Engineer: The target is a DUF924 domain-containing protein from an Alphaproteobacteria bacterium: MTENTSPQDVLDFWFDAPGGPEYGQKRDIWFKKDDGFDDLIRSKFLSATDTALAGGFADWEDDLHNSLALILLLDQFPRNLFRGSDRSFAGDDRSRPVANKAIKAGAGDQFFMHQQLFTYLPFVHSEDLADQARGVELMQSLPENDGKKESVDSAIRHQEIVERFGHFPHRNDVVGRISTAEEVEFLKGPNSSF

The starting design is a 93-residue minibinder: MFFDDFYGGNEAAEKKIKKVEKIGDPRGEEIIKKIRELAEFYSMFMFKFGGDEDAKELVEKVRQTFKSEMYKLFSKLQRILEKDEAKKKKKKQ

Folding the sequences together gives this model.
Amino acid sequence: MTENTSPQDVLDFWFDAPGGPEYGQKRDIWFKKDDGFDDLIRSKFLSATDTALAGGFADWEDDLHNSLALILLLDQFPRNLFRGSDRSFAGDDRSRPVANKAIKAGAGDQFFMHQQLFTYLPFVHSEDLADQARGVELMQSLPENDGKKESVDSAIRHQEIVERFGHFPHRNDVVGRISTAEEVEFLKGPNSSF
Amino acid sequence: MFFDDFYGGNEAAEKKIKKVEKIGDPRGEEIIKKIRELAEFYSMFMFKFGGDEDAKELVEKVRQTFKSEMYKLFSKLQRILEKDEAKKKKKKQ
């Protein structure tokens, strides 16, 4: 299974093939919890995700499109596969350097809007304020598309949370952080997570 | 142009190509030329070697390379379509 997983397998799965009906379109499934979608990711990509989290696929970093596939294995698939575990975030630190390299290689010029979106999400997911500021700027640089406003608004909301608390309070239980009283009150409200 | 079910069918791919042709962007025309040249090469290669057991590893490498390169070219076409659609929305405002 893992020996047959290619970067293109990941990209076709996430974005559809160029002839497919969802290629170039927003897919609602990207942003909702769906057990069937999680199971599909598990059946196809669990081994590849584990390999990426262990530091594998360095050669994928040398090609713009292959690096996006690697970013998905580091930033997106762990969130589908390991819900409720700190393993959800295990790829985040590696995903940002990979994304930086892709940006330098021309992601903004060569990728369509949603490919850029997923290239930039690692910065939005960081608990570092400088990364958060960059995430907002990158989302503001997205091509005009119906989903751009939502992407920018979401990035700004991530930034506001990290500015306020120094991290994401919704991760506290999963990563073993004690919530402050202010964070406990924040977590009772709507939209305290993503 | 002939893609078969390789990328989900020729009709959707041809529609995107035709939309970009109507825009008239010289960059899009270059990309379309490459897509057509690669599709013709791939069709001829697969006609000659696609069922050849002795060429099995080569056929798989060519198939994967073609798939990857076409994906990259269609990503650039999609980018051109996005820019054109954004211009049309601004003119309607």
């Amino acid at each position: 299974m893992t020996e047959n997983t290619s970067p293109q397998d990941v990209l076709d799965f996430w974005f559809d093939a160029p002839g497919g009906p969802e290629y170039g379109q927003k897919r609602d499934i990207w942003f909702k919890k769906d057990d069937g979608f999680d199971d599909l990711i598990r059946s196809k990509f669990l081994s590849a995700t584990d390999t990426a989290l262990a530091g594998g696929f360095a050669d994928w970093e040398d090609d713009l499109h292959n690096s996006l596939a690697l970013i998905l294995l580091l930033d997106q698939f762990p969130r589908n596969l390991f819900r409720g575990s700190d393993r959800s975030f295990a790829g985040d630190d590696r995903s940002r350097p990979v994304a930086n390299k892709a940006i330098k290689a021309g992601a903004g010029d060569q990728f369509f809007m949603h490919q850029q979106l997923f290239t930039y999400l690692p910065f939005v997911h960081s608990e570092d304020l400088a990364d958060q500021a960059r995430g907002v700027e990158l989302m503001q640089s997205l091509p005009e598309n119906d989903g751009k406003k939502e992407s920018v608004d979401s990035a700004i909301r991530h930034q506001e949370i990290v500015e306020r608390f120094g991290h994401f309070p919704h991760r506290n239980d999963v990563v073993g952080r004690i919530s402050t009283a202010e964070e406990v009150e924040f977590l009772k409200g709507p939209n305290s997570s993503f | 142009m002939f893609f078969d079910d390789f990328y989900g069918g020729n009709e959707a791919a041809e529609k995107k190509i035709k939309k970009v042709e109507k825009i008239g962007d010289p960059r899009g025309e270059e990309i379309i030329k490459k897509i057509r040249e690669l599709a013709e090469f791939y069709s001829m290669f697969m006609f000659k070697f696609g069922g050849d057991e002795d060429a099995k590893e080569l056929v798989e490498k060519v198939r994967q390379t073609f798939k990857s390169e076409m994906y990259k070219l269609f990503s650039k076409l999609q980018r051109i379509l996005e820019k054109d659609e954004a211009k049309k929305k601004k003119k309607k405002q």

How does it sit?

Analyst: All the structures and binding effects here are computed, not measured. The binder's third helix makes most of the contacts, running from target Gln8 and Asp12, past Tyr23 and His65, to Phe112 and Met113. Binder Tyr7, in a loop, and Lys16, in the first helix, meet the target loop spanning Ala17 to Tyr23. This design is our first reference.

Engineer: How does a mutant with K16P, K67R and E82K compare?

Analyst: It is predicted to bind far more weakly. The original residues touch target Tyr23, Asp12 and Met113, respectively, but the mutant has no reliable placement. Proline could distort the first helix, and E82K reverses a charge, though the effects can't be separated.

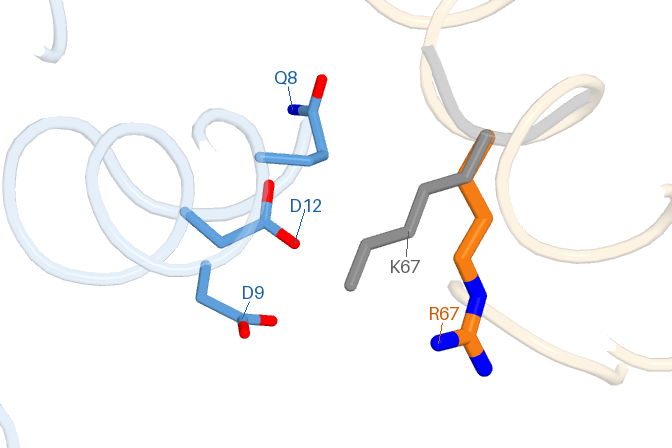
K67R overlaid on the earlier pose near target Gln8, Asp9 and Asp12, with the old side chain gray, the new orange and target residues blue. Throughout, dashed lines are the polar contacts of just the one model drawn; a bond that most other predictions lack is treated as absent in the text.

Engineer: Is K16L with R79V predicted to bind more strongly?

Analyst: Yes, and it becomes the reference. Leu16 lies against target Tyr23, as lysine did. In the third helix, Val79 trades arginine's contacts with target Gly108 and Pro143 for Phe111 and Phe112. Burying a nonpolar side chain against those rings may outweigh the contacts lost, including binder Lys67's salt bridge to target Asp12.

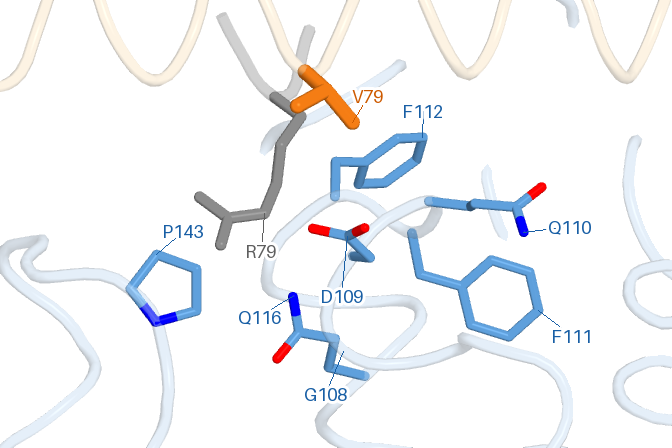
R79V with target Gly108, Phe111, Phe112 and Pro143.

Engineer: Would K67F with E82P disrupt binding?

Analyst: Yes, severely in the prediction, which settles on no pose. Lys67 only grazes target Gln8 in the reference, whereas Glu82 rests on target Phe112 and hydrogen-bonds to the Met113 backbone. Proline's side chain cannot make that bond and may kink the helix.

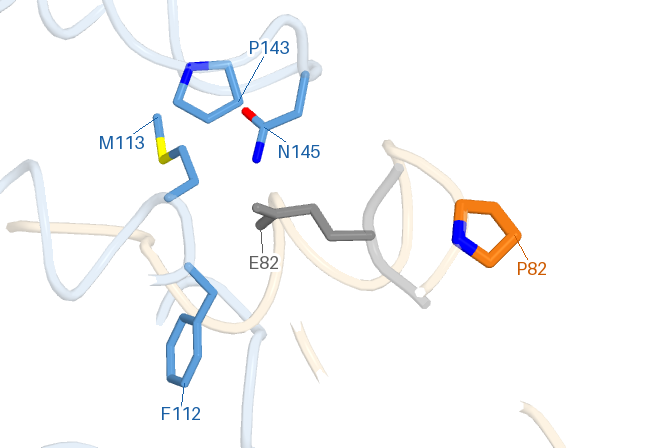
E82P superimposed on the earlier pose, by target Phe112 and Met113.

Engineer: Give me a call on S68F with K72D, both in the third helix.

Analyst: Cut; predicted binding worsens. Phe68 packs against target Gln8, which serine merely brushed. Asp72, however, loses lysine's salt bridge to target Asp63 and most of its contact with His65. Putting one acid near another probably costs more than the packing returns.

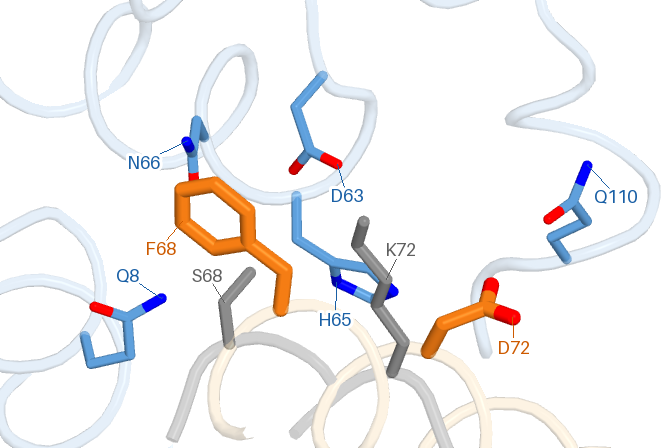
K72D and S68F with target Gln8, Asp63 and His65.

Engineer: Say we introduce F74L, Q78I and E82S. Gain, loss or no real change?

Analyst: A large predicted loss. In the reference, Phe74 covers target Pro18, and Gln78 meets target Tyr23, Gly24 and Phe112. Serine may be too short to replace Glu82, but without a dependable pose, no one mutation can be blamed.

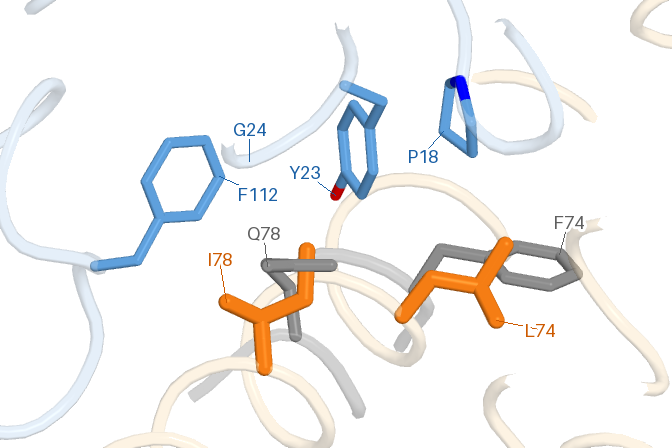
Q78I and F74L with target Pro18, Tyr23, Gly24 and Phe112.

Engineer: How does S68N with E82L compare?

Analyst: It is expected to bind much more weakly, and its position is uncertain. Ser68 has little contact to lose, so suspicion falls on Leu82, whose side chain cannot hydrogen-bond to target Met113.

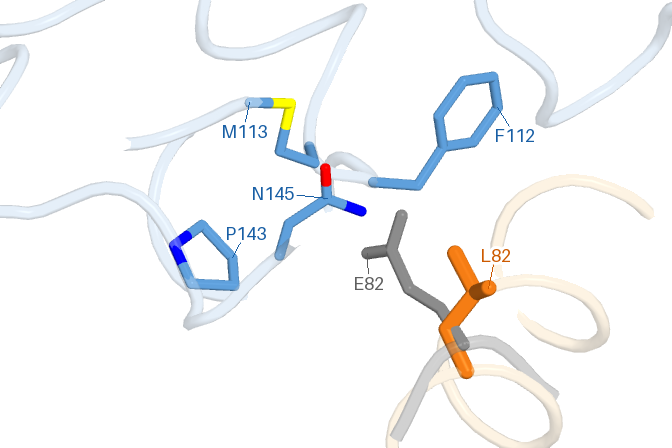
E82L beside target Phe112 and Met113.

Engineer: Is S68H with E82I predicted to bind more strongly?

Analyst: No, far more weakly, with no convincing arrangement. Isoleucine also lacks glutamate's polar tip, suggesting that nonpolar bulk beside target Phe112 is not enough here, although His68 could contribute.

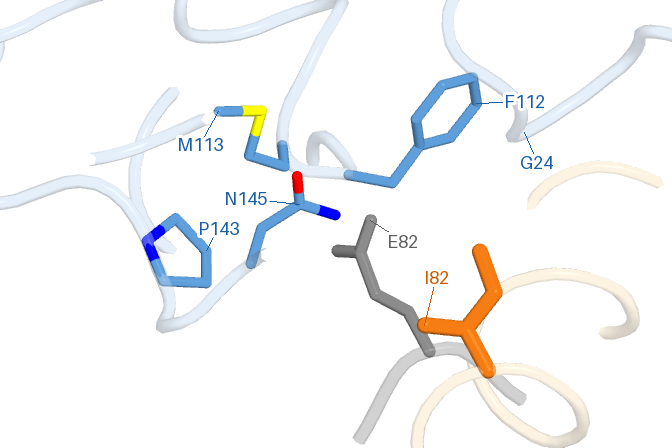
E82I near target Phe112, Met113 and Pro143.

Engineer: Would F74Y with E82R disrupt binding?

Analyst: Yes, predicted binding falls sharply, and the new contacts can't be trusted. Tyr74 adds a hydroxyl to the ring that sat on target Pro18. Arg82 replaces a hydrogen-bond acceptor with a donor, probably a poor match for the target's Met113 backbone.

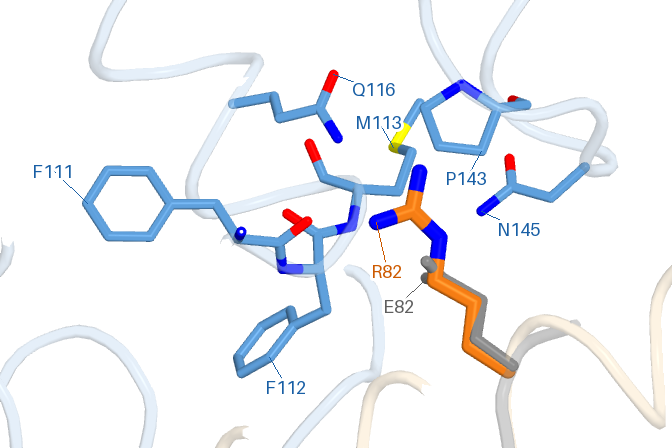
E82R placed on the earlier pose, near target Phe112 and Met113.

Engineer: Keep, cut or indifferent on Y7W with L16K?

Analyst: Indifferent; computed binding is about flat, so the reference stays. Trp7 spreads over target Ala17, Pro18 and Gly19, where tyrosine touched only Pro18. Lys16 preserves the contact with target Tyr23, and binder Lys67 regains target Asp12. The extra contacts bring no evident benefit.

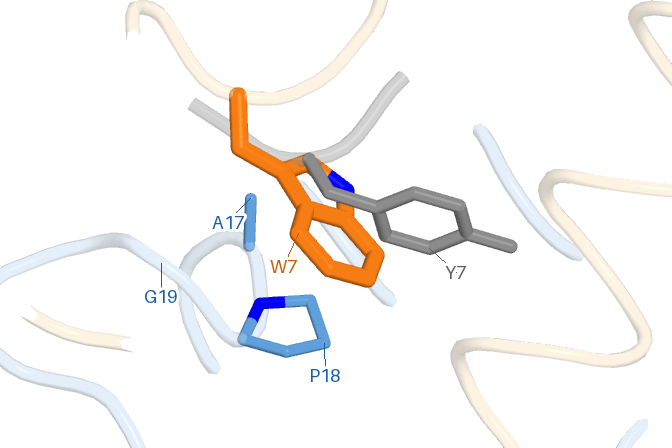
Y7W with target Ala17, Pro18 and Gly19.

Engineer: Say we try Y7N with L16R. Gain or loss?

Analyst: A predicted gain, and both carry forward. Asn7 lets go of target Pro18. Arg16 still leans on target Tyr23 but adds hydrogen bonds to the backbone of Pro18, Gly20 and Tyr23. Arginine's several donors suit a loop's exposed carbonyls, which likely explains the gain.

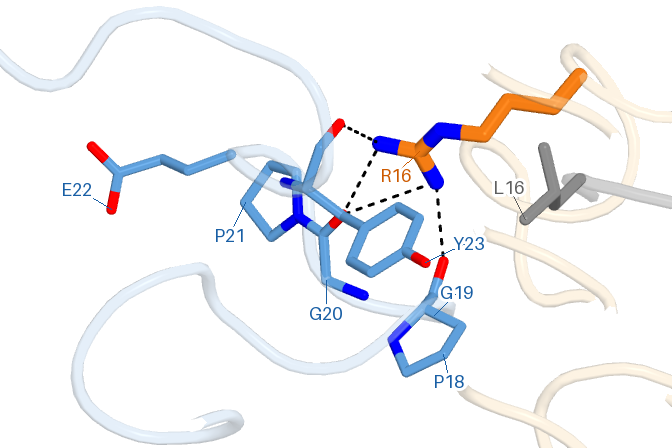
L16R beside target Pro18, Gly20 and Tyr23.

Engineer: How does Y71F with S75T compare?

Analyst: It is modelled to bind more tightly and becomes the reference. Phe71 keeps tyrosine's contacts with target Gln8, Leu11, Pro18, Tyr23 and His65, and adds Phe15. One helical turn along, Thr75 retains serine's hydrogen bonds to target Tyr23 and Gln115 while also packing against His65. Both plausibly improve nonpolar fit, and binder Lys67 picks up a salt bridge to target Asp9.

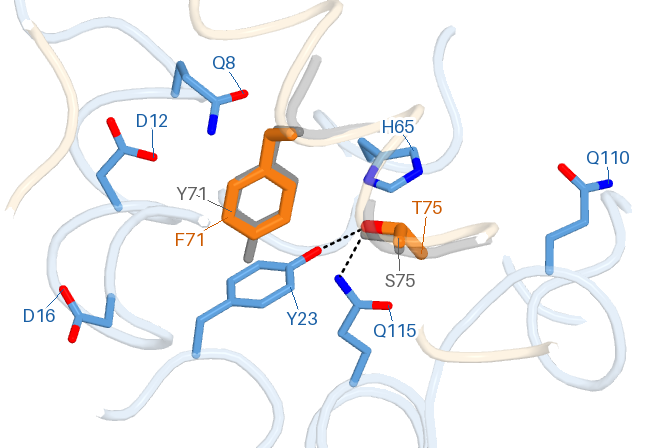
Y71F and S75T with target Gln8, Tyr23, His65 and Gln115.

Engineer: Is Q64E with Q78D predicted to bind more strongly?

Analyst: No, much more weakly. Glu64 keeps glutamine's hydrogen bond to target Ser6. Asp78 loses target Gly24 and puts a charge against Tyr23 and Phe112, where shedding water is probably costly. Binder Arg16 and Lys67 also lose their bonds to target Gly20 and Asp12, respectively.

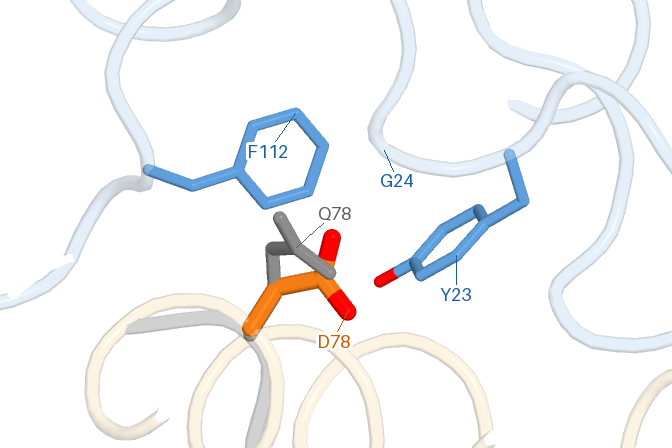
Q78D with target Tyr23, Gly24 and Phe112.

Engineer: Would R16T with S68T disrupt binding?

Analyst: Yes, predicted binding weakens. Thr68 skims target Gln8 just as serine did. Thr16 seems too short to reach the target loop, and all of arginine's contacts there disappear.

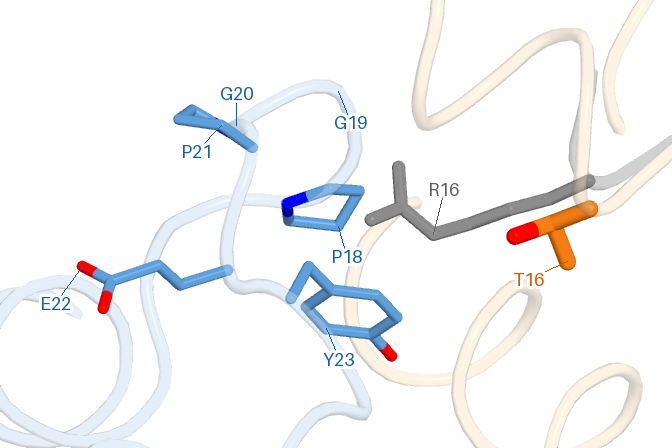
R16T near target Pro18, Gly20 and Tyr23.

Engineer: Your call on F71I with T75V?

Analyst: Cut; computed binding worsens. Of the target residues surrounding phenylalanine, Ile71 keeps only Gln8. Val75 matches threonine's shape but lacks its hydroxyl, losing the side-chain hydrogen bonds to target Tyr23 and Gln115. Either could matter.

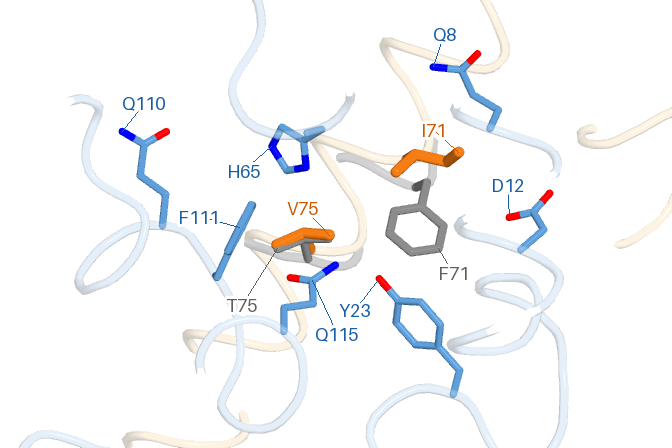
F71I and T75V with target Gln8, Tyr23, His65 and Gln115.

Engineer: Say we combine R16L and E82K. Gain or loss?

Analyst: A heavy predicted loss, with no credible docking. Leucine cannot reproduce Arg16's bonds to the target loop. Yet an earlier reference tolerated Leu16, so reversing the charge beside target Met113 is the likelier main cause.

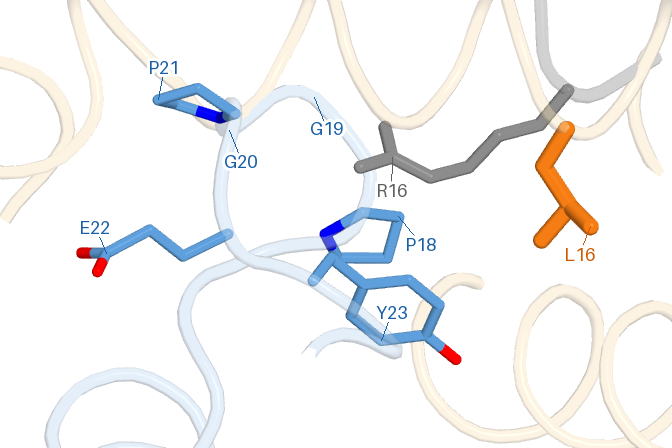
R16L overlaid on the earlier pose, by target Pro18, Gly20 and Tyr23.

Engineer: How does F71V with E82Q compare?

Analyst: It is predicted to bind far more weakly, though it holds a pose. Gln82 keeps glutamate's contacts, including the hydrogen bond to target Met113. Val71 retains only target Pro18, and binder Lys67 loses both salt bridges. The missing ring is a plausible cause, but losing Glu82's charge may count too.

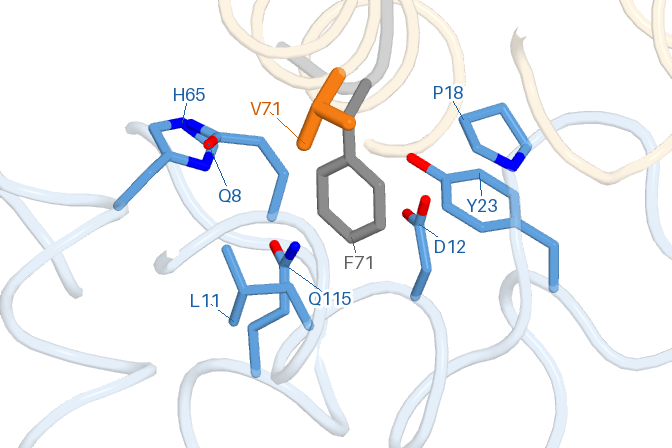
F71V with target Leu11, Pro18, Tyr23 and His65.

Engineer: Is the mutant with I35V, K67R and Q78I predicted to bind more strongly?

Analyst: Yes, and all three are kept. Position 35, in the second helix, has no lasting target contact either way. Arg67 keeps lysine's salt bridges to target Asp9 and Asp12, and adds packing and a backbone hydrogen bond at Gln8. Ile78 adds target Tyr23 to glutamine's contacts with Gly24 and Phe112, a natural setting for a nonpolar side chain. K67R and Q78I each appeared in a much poorer mutant earlier, so their companions there probably did the damage.

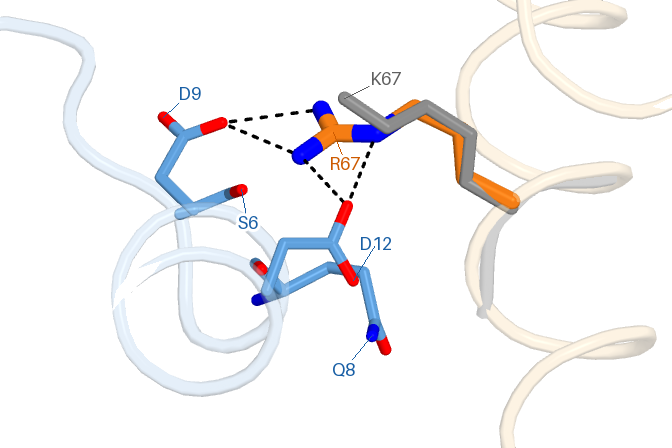
K67R with target Gln8, Asp9 and Asp12.

Engineer: Which design is best overall?

Analyst: That last mutant, predicted to bind far better than the start, with a confidently modelled interface. It carries Y7N, K16R, I35V, K67R, Y71F, S75T, Q78I and R79V: MFFDDFNGGNEAAEKRIKKVEKIGDPRGEEIIKKVRELAEFYSMFMFKFGGDEDAKELVEKVRQTFRSEMFKLFTKLIVILEKDEAKKKKKKQ

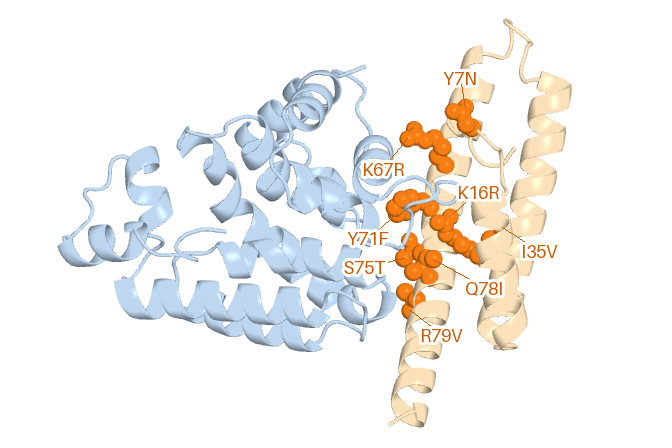
The final complex, target pale blue and binder pale orange, with side chains that differ from the start as orange spheres.

Engineer: What does this target want from a binder?

Analyst: The predictions favor a helix with a nonpolar middle and polar anchors. Binder Phe71 fills the site around target Leu11, Phe15 and Tyr23, with Phe74 alongside on Pro18. Thr75 supplies a hydroxyl to target Tyr23 and Gln115, while Ile78 and Val79 cover target Phe112.

Around that core, they favor Arg16 for the target loop's backbone, Arg67 for target Asp9 and Asp12, Lys72 for target Asp63, and Glu82 for the target's Met113 backbone. Every mutant that replaces Glu82 fares far worse, although each carries other changes too.

They argue against acids at binder positions 72 and 78, smaller aliphatic residues at 71, a short side chain at 16, and proline in the contacting helices. Because the mutations come in groups, these preferences are inferences.